# Mutations in a nanobody modelled against a Lar family protein

The site posed a problem of mixed chemistry: aliphatic side chains from a helix and neighbouring strands lay among charged groups and loop backbone. A binder had to cover the greasy surface without stranding the polar groups around it. The target was a Lar family restriction alleviation protein from Actinoplanes, possibly a single domain of it, and the binder was a 125-residue nanobody.

Target sequence: MGSKRGMFLSALARSIEGGAAPCPMCGKGNLRLRYVADPMSRVGYLDAWCDNCFKGVHVSRASVPDGMRFTPFGDCGEGDVPNCTTVN

Starting nanobody: DVQLVESGGGLVNPGGSLRLSCAASGRTSSIKEMGWFRQAPGKEREFVVAIPSNGNPKDAVSLEGRFTISRDNAKNTVYLQINSLRPEDTAVYYCASARVIFFDLVYEPGIYSYWGQGTLVTVSS

Here is the predicted structure of the unmutated complex.
Amino acid sequence: MGSKRGMFLSALARSIEGGAAPCPMCGKGNLRLRYVADPMSRVGYLDAWCDNCFKGVHVSRASVPDGMRFTPFGDCGEGDVPNCTTVN
Amino acid sequence: DVQLVESGGGLVNPGGSLRLSCAASGRTSSIKEMGWFRQAPGKEREFVVAIPSNGNPKDAVSLEGRFTISRDNAKNTVYLQINSLRPEDTAVYYCASARVIFFDLVYEPGIYSYWGQGTLVTVSS
Repeated sequence: MGSKRGMFLSALARSIEGGAAPCPMCGKGNLRLRYVADPMSRVGYLDAWCDNCFKGVHVSRASVPDGMRFTPFGDCGEGDVPNCTTVN
Repeated sequence: DVQLVESGGGLVNPGGSLRLSCAASGRTSSIKEMGWFRQAPGKEREFVVAIPSNGNPKDAVSLEGRFTISRDNAKNTVYLQINSLRPEDTAVYYCASARVIFFDLVYEPGIYSYWGQGTLVTVSS
């Protein structure tokens, strides 16, 4: 039906729509996601990963959905600034 | 839910043109990307072109610019203009919509949550 990357992207899209989306790779974990974006354009990147097997995808150009939380560029999450935003 | 209905398919001569339509209904405010795919007999579904709500269209490079998407927001309808038709363009053409905008992944069928039933385009040989 599609590549493993495509299956992961499909599960991710369903998760963003508010549905439950178990990891398509292991079946045991839940998908987590983090948008990092420019506050004005709401364009940036997205990392998504399974919280059990830690497989995931990086989407390098994405638009943050209306109402979705995101980390602005230049702000790291809680804790350490440089390592949390740049290389995933 | 979103429903997509394609129309405009048919039999055409090589070198001809067709315009396909995809009318969206239901929760259309959730649509962030609309695209066209096609599937020839015995082949996998292939990306043709897509347009995000907040950006420019992207088309498949291998199709040499012969396929153009346009949108009529008042009618919640997208169109696919197909020019210089060739026999290898014979396929069922599908409209698809996504709730996400992943600018460089528009070719991935998995990002599209809703699909139409397809409209057949046949180019005589």

All structures and outcomes were computed by structure prediction, and none was measured in an assay. Numbering runs sequentially along each chain and follows no antibody scheme. Each round mutated the incumbent, the best nanobody so far, which initially met the target mainly through CDR3.

## The first half of CDR3, with CDR2

Round 1 combined R99M and F102G in CDR3. R99 had rested against target E17, and F102 against target L9, L12, L46, V59 and A62. Predicted binding was greatly reduced, and both mutations were discarded. The complex could no longer be modelled with confidence. Removing the ring from a hydrophobic patch was the likelier cause, although the mutations were not separated.

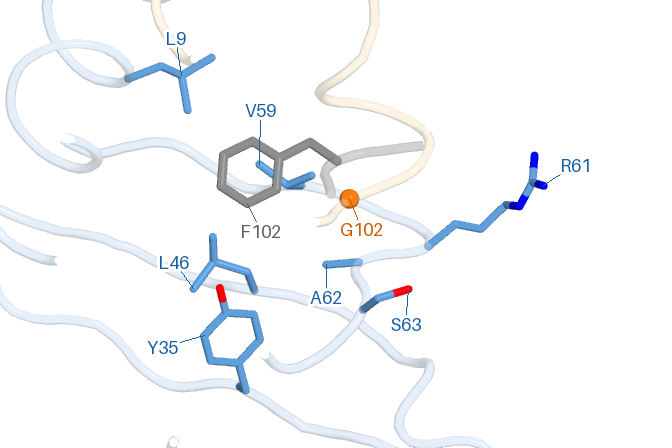
F102G near target L9, L46, V59 and A62, with the old side chain gray, the new one orange and target residues blue. Each close-up shows one of several predicted models, with close polar atoms joined by dashes; the discussion ignores those that don't recur across predictions.

Round 2 paired N56R, at a CDR2 position with no stable target contact, with I101V. I101 had packed against target S63 and shared a backbone hydrogen bond with it. Predicted binding improved, making this the incumbent. V101 kept both interactions and R56 found no steady partner, so the contacts did not explain the gain.

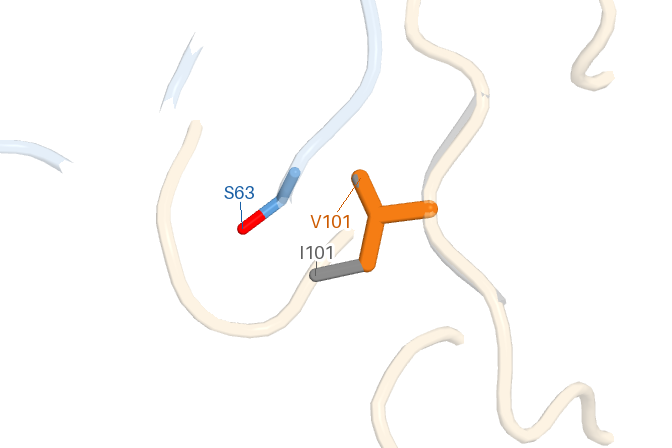
I101V beside target S63.

In round 3, R99N, at the contact with target E17, accompanied F103R. F103 had covered target V43, R61, A62 and S63, with a backbone hydrogen bond to R61. The pair reduced predicted binding and was dropped. N99 still touched E17, but R103 retained only R61, placing like charges together. Binder K32 lost its salt bridge to target D66, and binder N54 its hydrogen bond to target S63. Lost packing and repulsion may both have contributed.

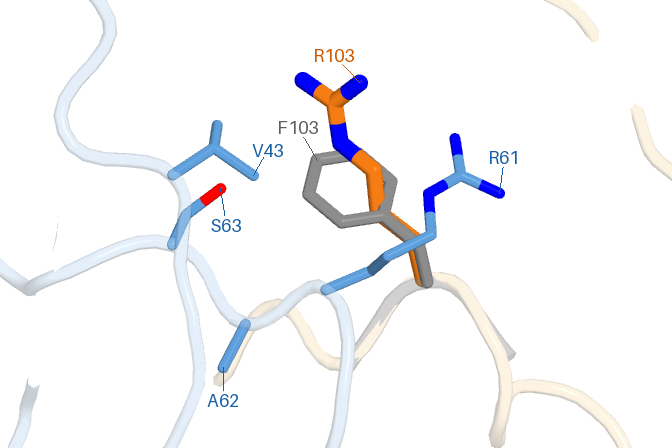
F103R with target V43, R61, A62 and S63.

Round 4 replaced the same ring on the target loop with an acid, F103D. Predicted binding was sharply reduced, so F103 stayed. D103 formed a salt bridge with target R61 but left V43, A62 and S63, while binder V101 and N54 also lost S63. Complementary charge apparently could not substitute for the ring's broad coverage.

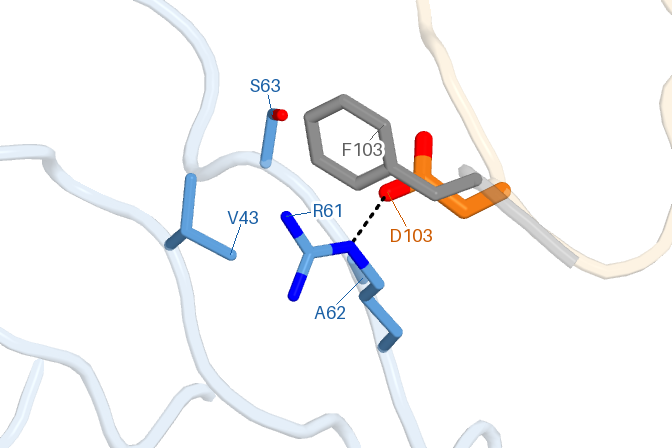
F103D with target V43, R61, A62 and S63.

Round 5 tested D104E with I111M. D104 had formed a salt bridge with target R61, whereas I111 only grazed target L9 and A13. A large reduction in predicted binding ruled out the pair. E104 held no steady contact, and M111 merely brushed target S10. The longer acid may have been misplaced for R61, though the methionine could have shared the blame.

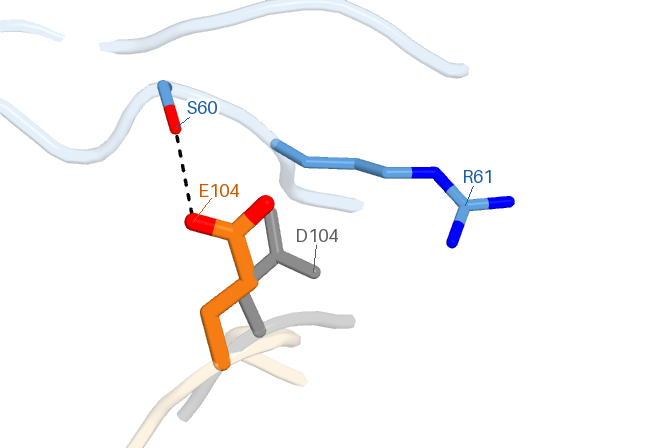
D104E near target S60 and R61.

## The helical face, with CDR1

Round 6 introduced G110P where CDR3 lightly touched target L9, S10 and A13. Predicted binding was reduced, and glycine was retained. Proline packed against target M1, G6 and S10, but its constrained backbone may have suited this stretch poorly.

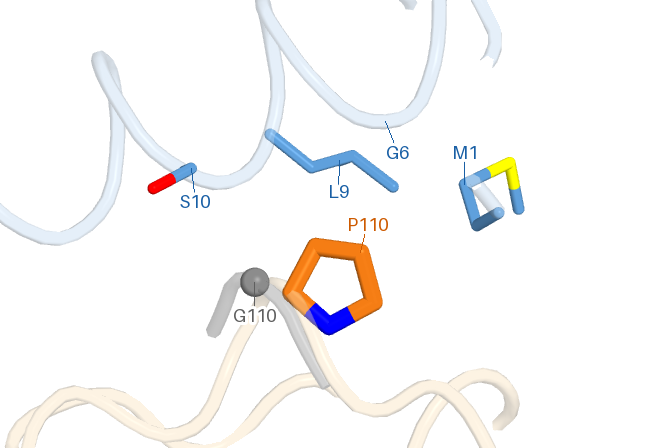
G110P near target M1, G6, L9 and S10.

Round 7 made R27N in CDR1, where the arginine had no lasting target contact. This improved predicted binding and gave a new incumbent. N27 also lacked a partner, yet the backbones of binder G110 and I111 gained hydrogen bonds to target R14. The effect was presumably indirect, by a route the contacts did not reveal.

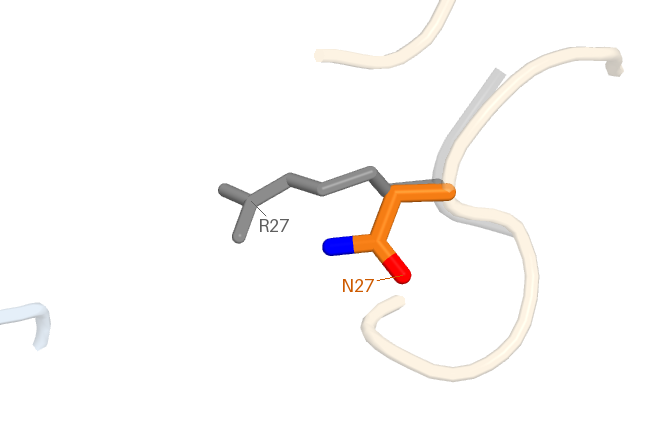
R27N, with no target residue close enough to be drawn.

Round 8 tried G110N, at a glycine whose backbone now hydrogen-bonded to target S10 and R14. With predicted binding reduced, the incumbent stood. N110 packed against target G6 and S10 without those bonds, and binder I111 and S113 lost their bonds to R14 too. As with proline, a side chain here seemed to hinder the loop's fit against the helix.

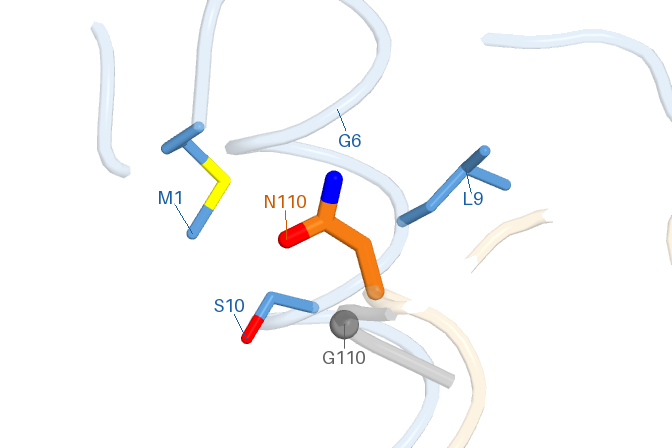
G110N near target M1, G6, L9 and S10.

Round 9 joined the reversion V101I to I111M. V101 had contacted target S63, and the I111 backbone had bonded to target R14. Predicted binding was strongly reduced, and neither was kept. I101 preserved the S63 contacts, but M111 only skimmed target A13, and binder positions 110, 111 and 113 all lost their bonds to R14. Together with round 5, this cast suspicion on methionine without isolating it.

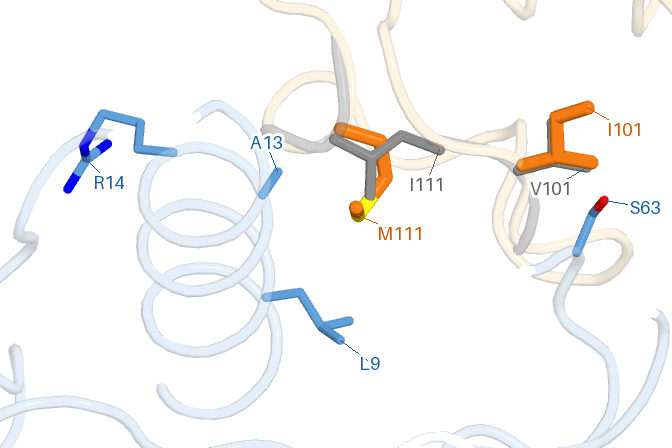
V101I and I111M with target L9, A13, R14 and S63.

## The hydrophobic patch and its rim

Round 10 combined E33A, at a CDR1 position without a steady contact, with L105E. L105 had packed against target L9 and V59. Predicted binding was improved, and both were carried forward. E105 kept L9 and formed a salt bridge with target R5, while binder I111 gained packing on L9. Glutamate plausibly suited this rim by offering both methylene groups and a charge, but A33, which remained without a partner, may also have helped.

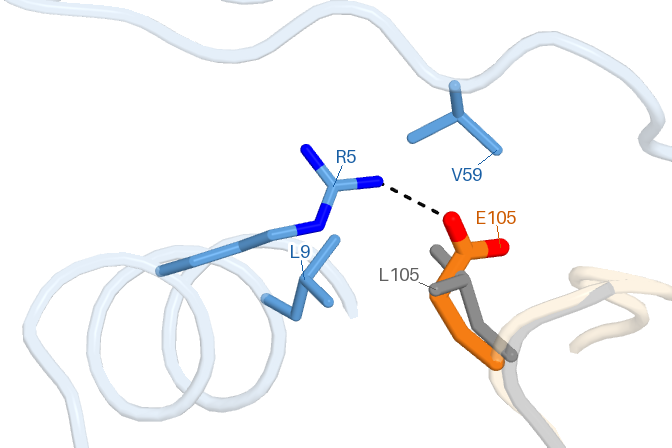
L105E with target R5, L9 and V59.

Round 11 applied F102Y and I111G. F102 had nestled among target L9, L12, I16, L46 and V59, while I111 packed on L9 and bonded to R14. The pair was rejected after predicted binding was heavily reduced. Y102 hydrogen-bonded to the target backbone at L9 and A13 but lost L12 and I16, and G111 scarcely reached target S10. Either a hydroxyl in the greasy patch or the missing isoleucine could have been responsible.

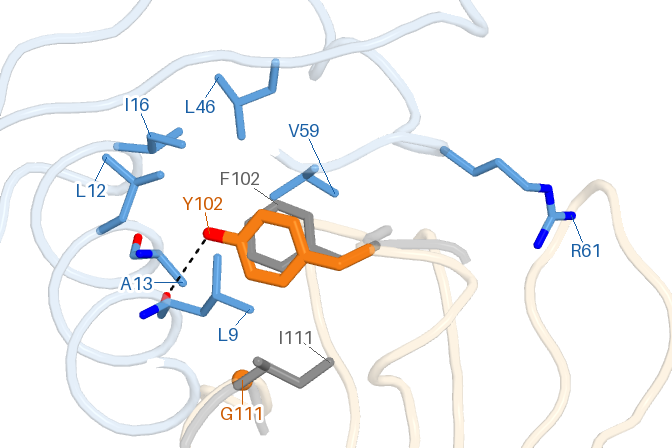
F102Y and I111G with target L9, L12, A13, I16, L46 and V59.

Round 12 brought together V100I and Y112R. V100 had lain against target A13 and I16, and Y112 had made glancing contact with target R14. Predicted binding was much reduced, leaving the incumbent in place. I100 additionally reached target E17 and P65, and R112 engaged E17, but the pose shifted. Binder K32, N54 and R99 lost target D66, S63 and E17, respectively, suggesting that the new contacts came at the expense of the overall fit.

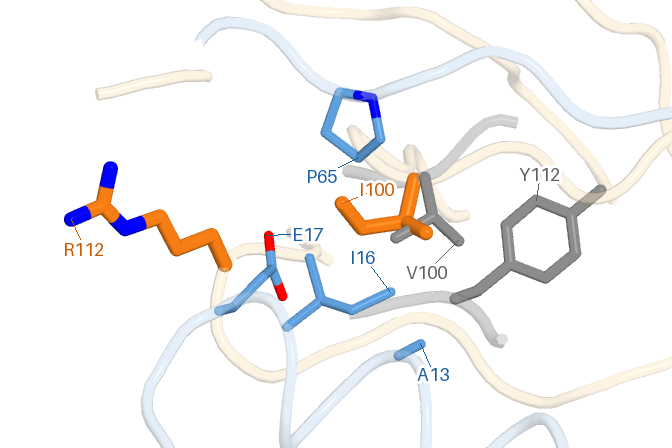
V100I and Y112R near target A13, I16, E17 and P65.

## The target loop from R61 to S63, with CDR2

Round 13 made F103L, at the ring spanning target V43 and R61 through S63. Predicted binding was greatly reduced, and leucine was not adopted. L103 kept only its packing and backbone bond with R61. Hydrophobicity alone thus seemed insufficient without the breadth of the ring.

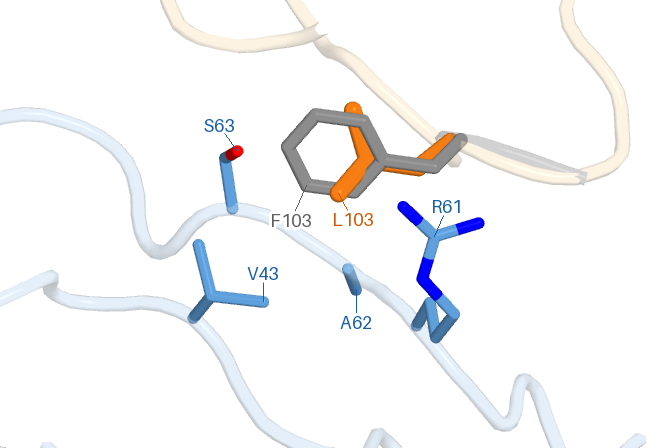
F103L with target V43, R61, A62 and S63.

Round 14 placed V101Y at the valine that packed against and hydrogen-bonded to target S63. The mutation reduced predicted binding and was set aside. The backbone bond survived but the packing did not, and the links from binder N54 to target S63 and binder D104 to target R61 were among those lost. Tyrosine was perhaps too bulky where valine and isoleucine had both fitted.

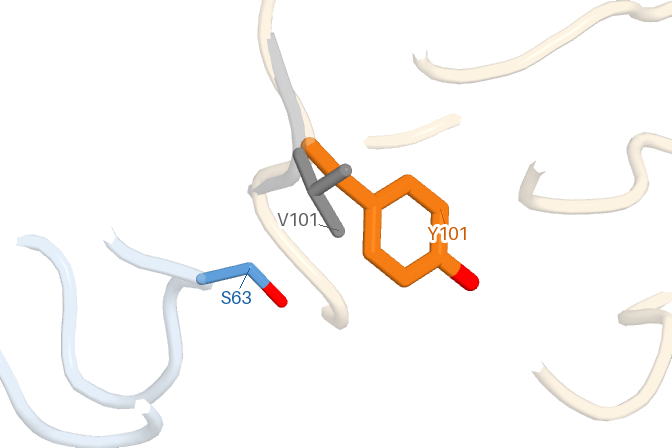
V101Y beside target S63.

Round 15 examined S53N in CDR2, where serine had no consistent target contact. Predicted binding was essentially unchanged, so serine remained. Asparagine made no steady contact either, as might be expected of a position with little role in the interface.

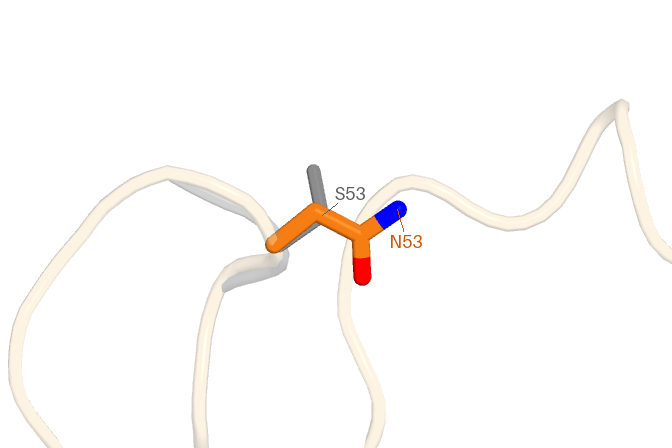
S53N, with no target residue near enough to be shown.

Round 16 coupled F103I with G110A. F103 had covered target V43 and R61 through S63, and G110 had bonded to target S10 and R14. Predicted binding was severely reduced, and both were discarded. I103 retained only R61, and A110 packed on target G6 and S10 as the neighbouring bonds to R14 disappeared. Each echoed earlier substitutions at its position, so both probably contributed.

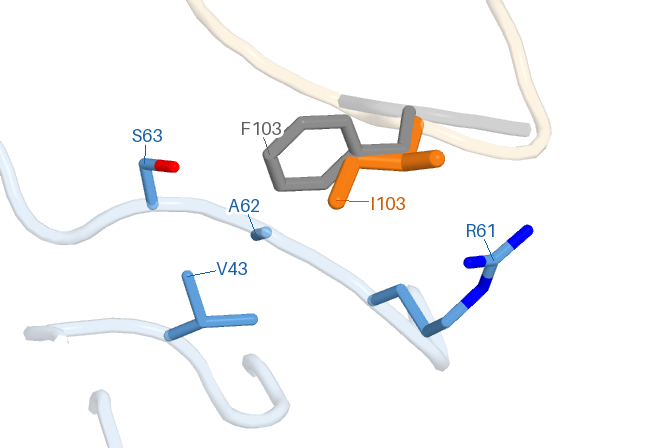
F103I with target V43, R61, A62 and S63.

## The interface as a whole

The best design was that of round 10, carrying R27N, E33A, N56R, I101V and L105E. Its interface was modelled confidently, and its predicted binding was greatly improved over the start.

Final nanobody: DVQLVESGGGLVNPGGSLRLSCAASGNTSSIKAMGWFRQAPGKEREFVVAIPSNGRPKDAVSLEGRFTISRDNAKNTVYLQINSLRPEDTAVYYCASARVVFFDEVYEPGIYSYWGQGTLVTVSS

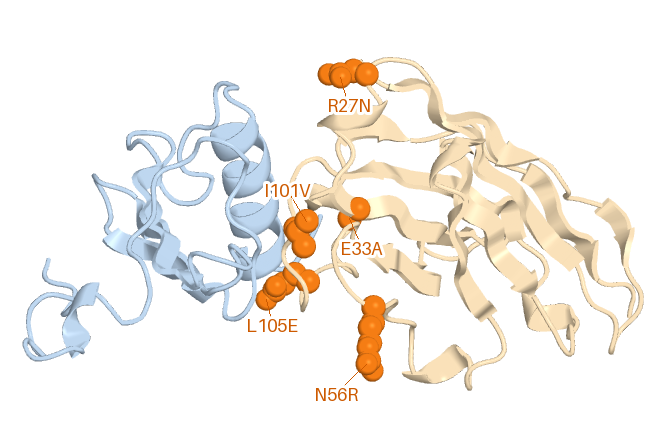
The final complex, with the target pale blue, the binder pale orange and side chains that differ from the start as orange spheres.

The predictions favored a CDR3 built around two phenylalanines: F102 in the target patch of L9, L12, I16, L46 and V59, and F103 across target V43 and R61 through S63. Compact aliphatic residues accompanied them, V100 against target A13 and I16 and V101 backbone-paired with target S63. Along the helix, the models preferred G110 and I111, whose backbones accepted hydrogen bonds from target R14, with S113 bonding to target R14 and E17. At the rim, the favored design matched binder D104 to target R61, binder E105 to target R5 and binder K32 to target D66.

The predictions argued against charged or aliphatic replacements at binder position 103, a bulky ring at 101 and added side chains at 110. Changes at 102 and 111, and a longer acid at 104, were also disfavored, though tested only in combinations. New contacts were generally a poor trade when they displaced existing ones.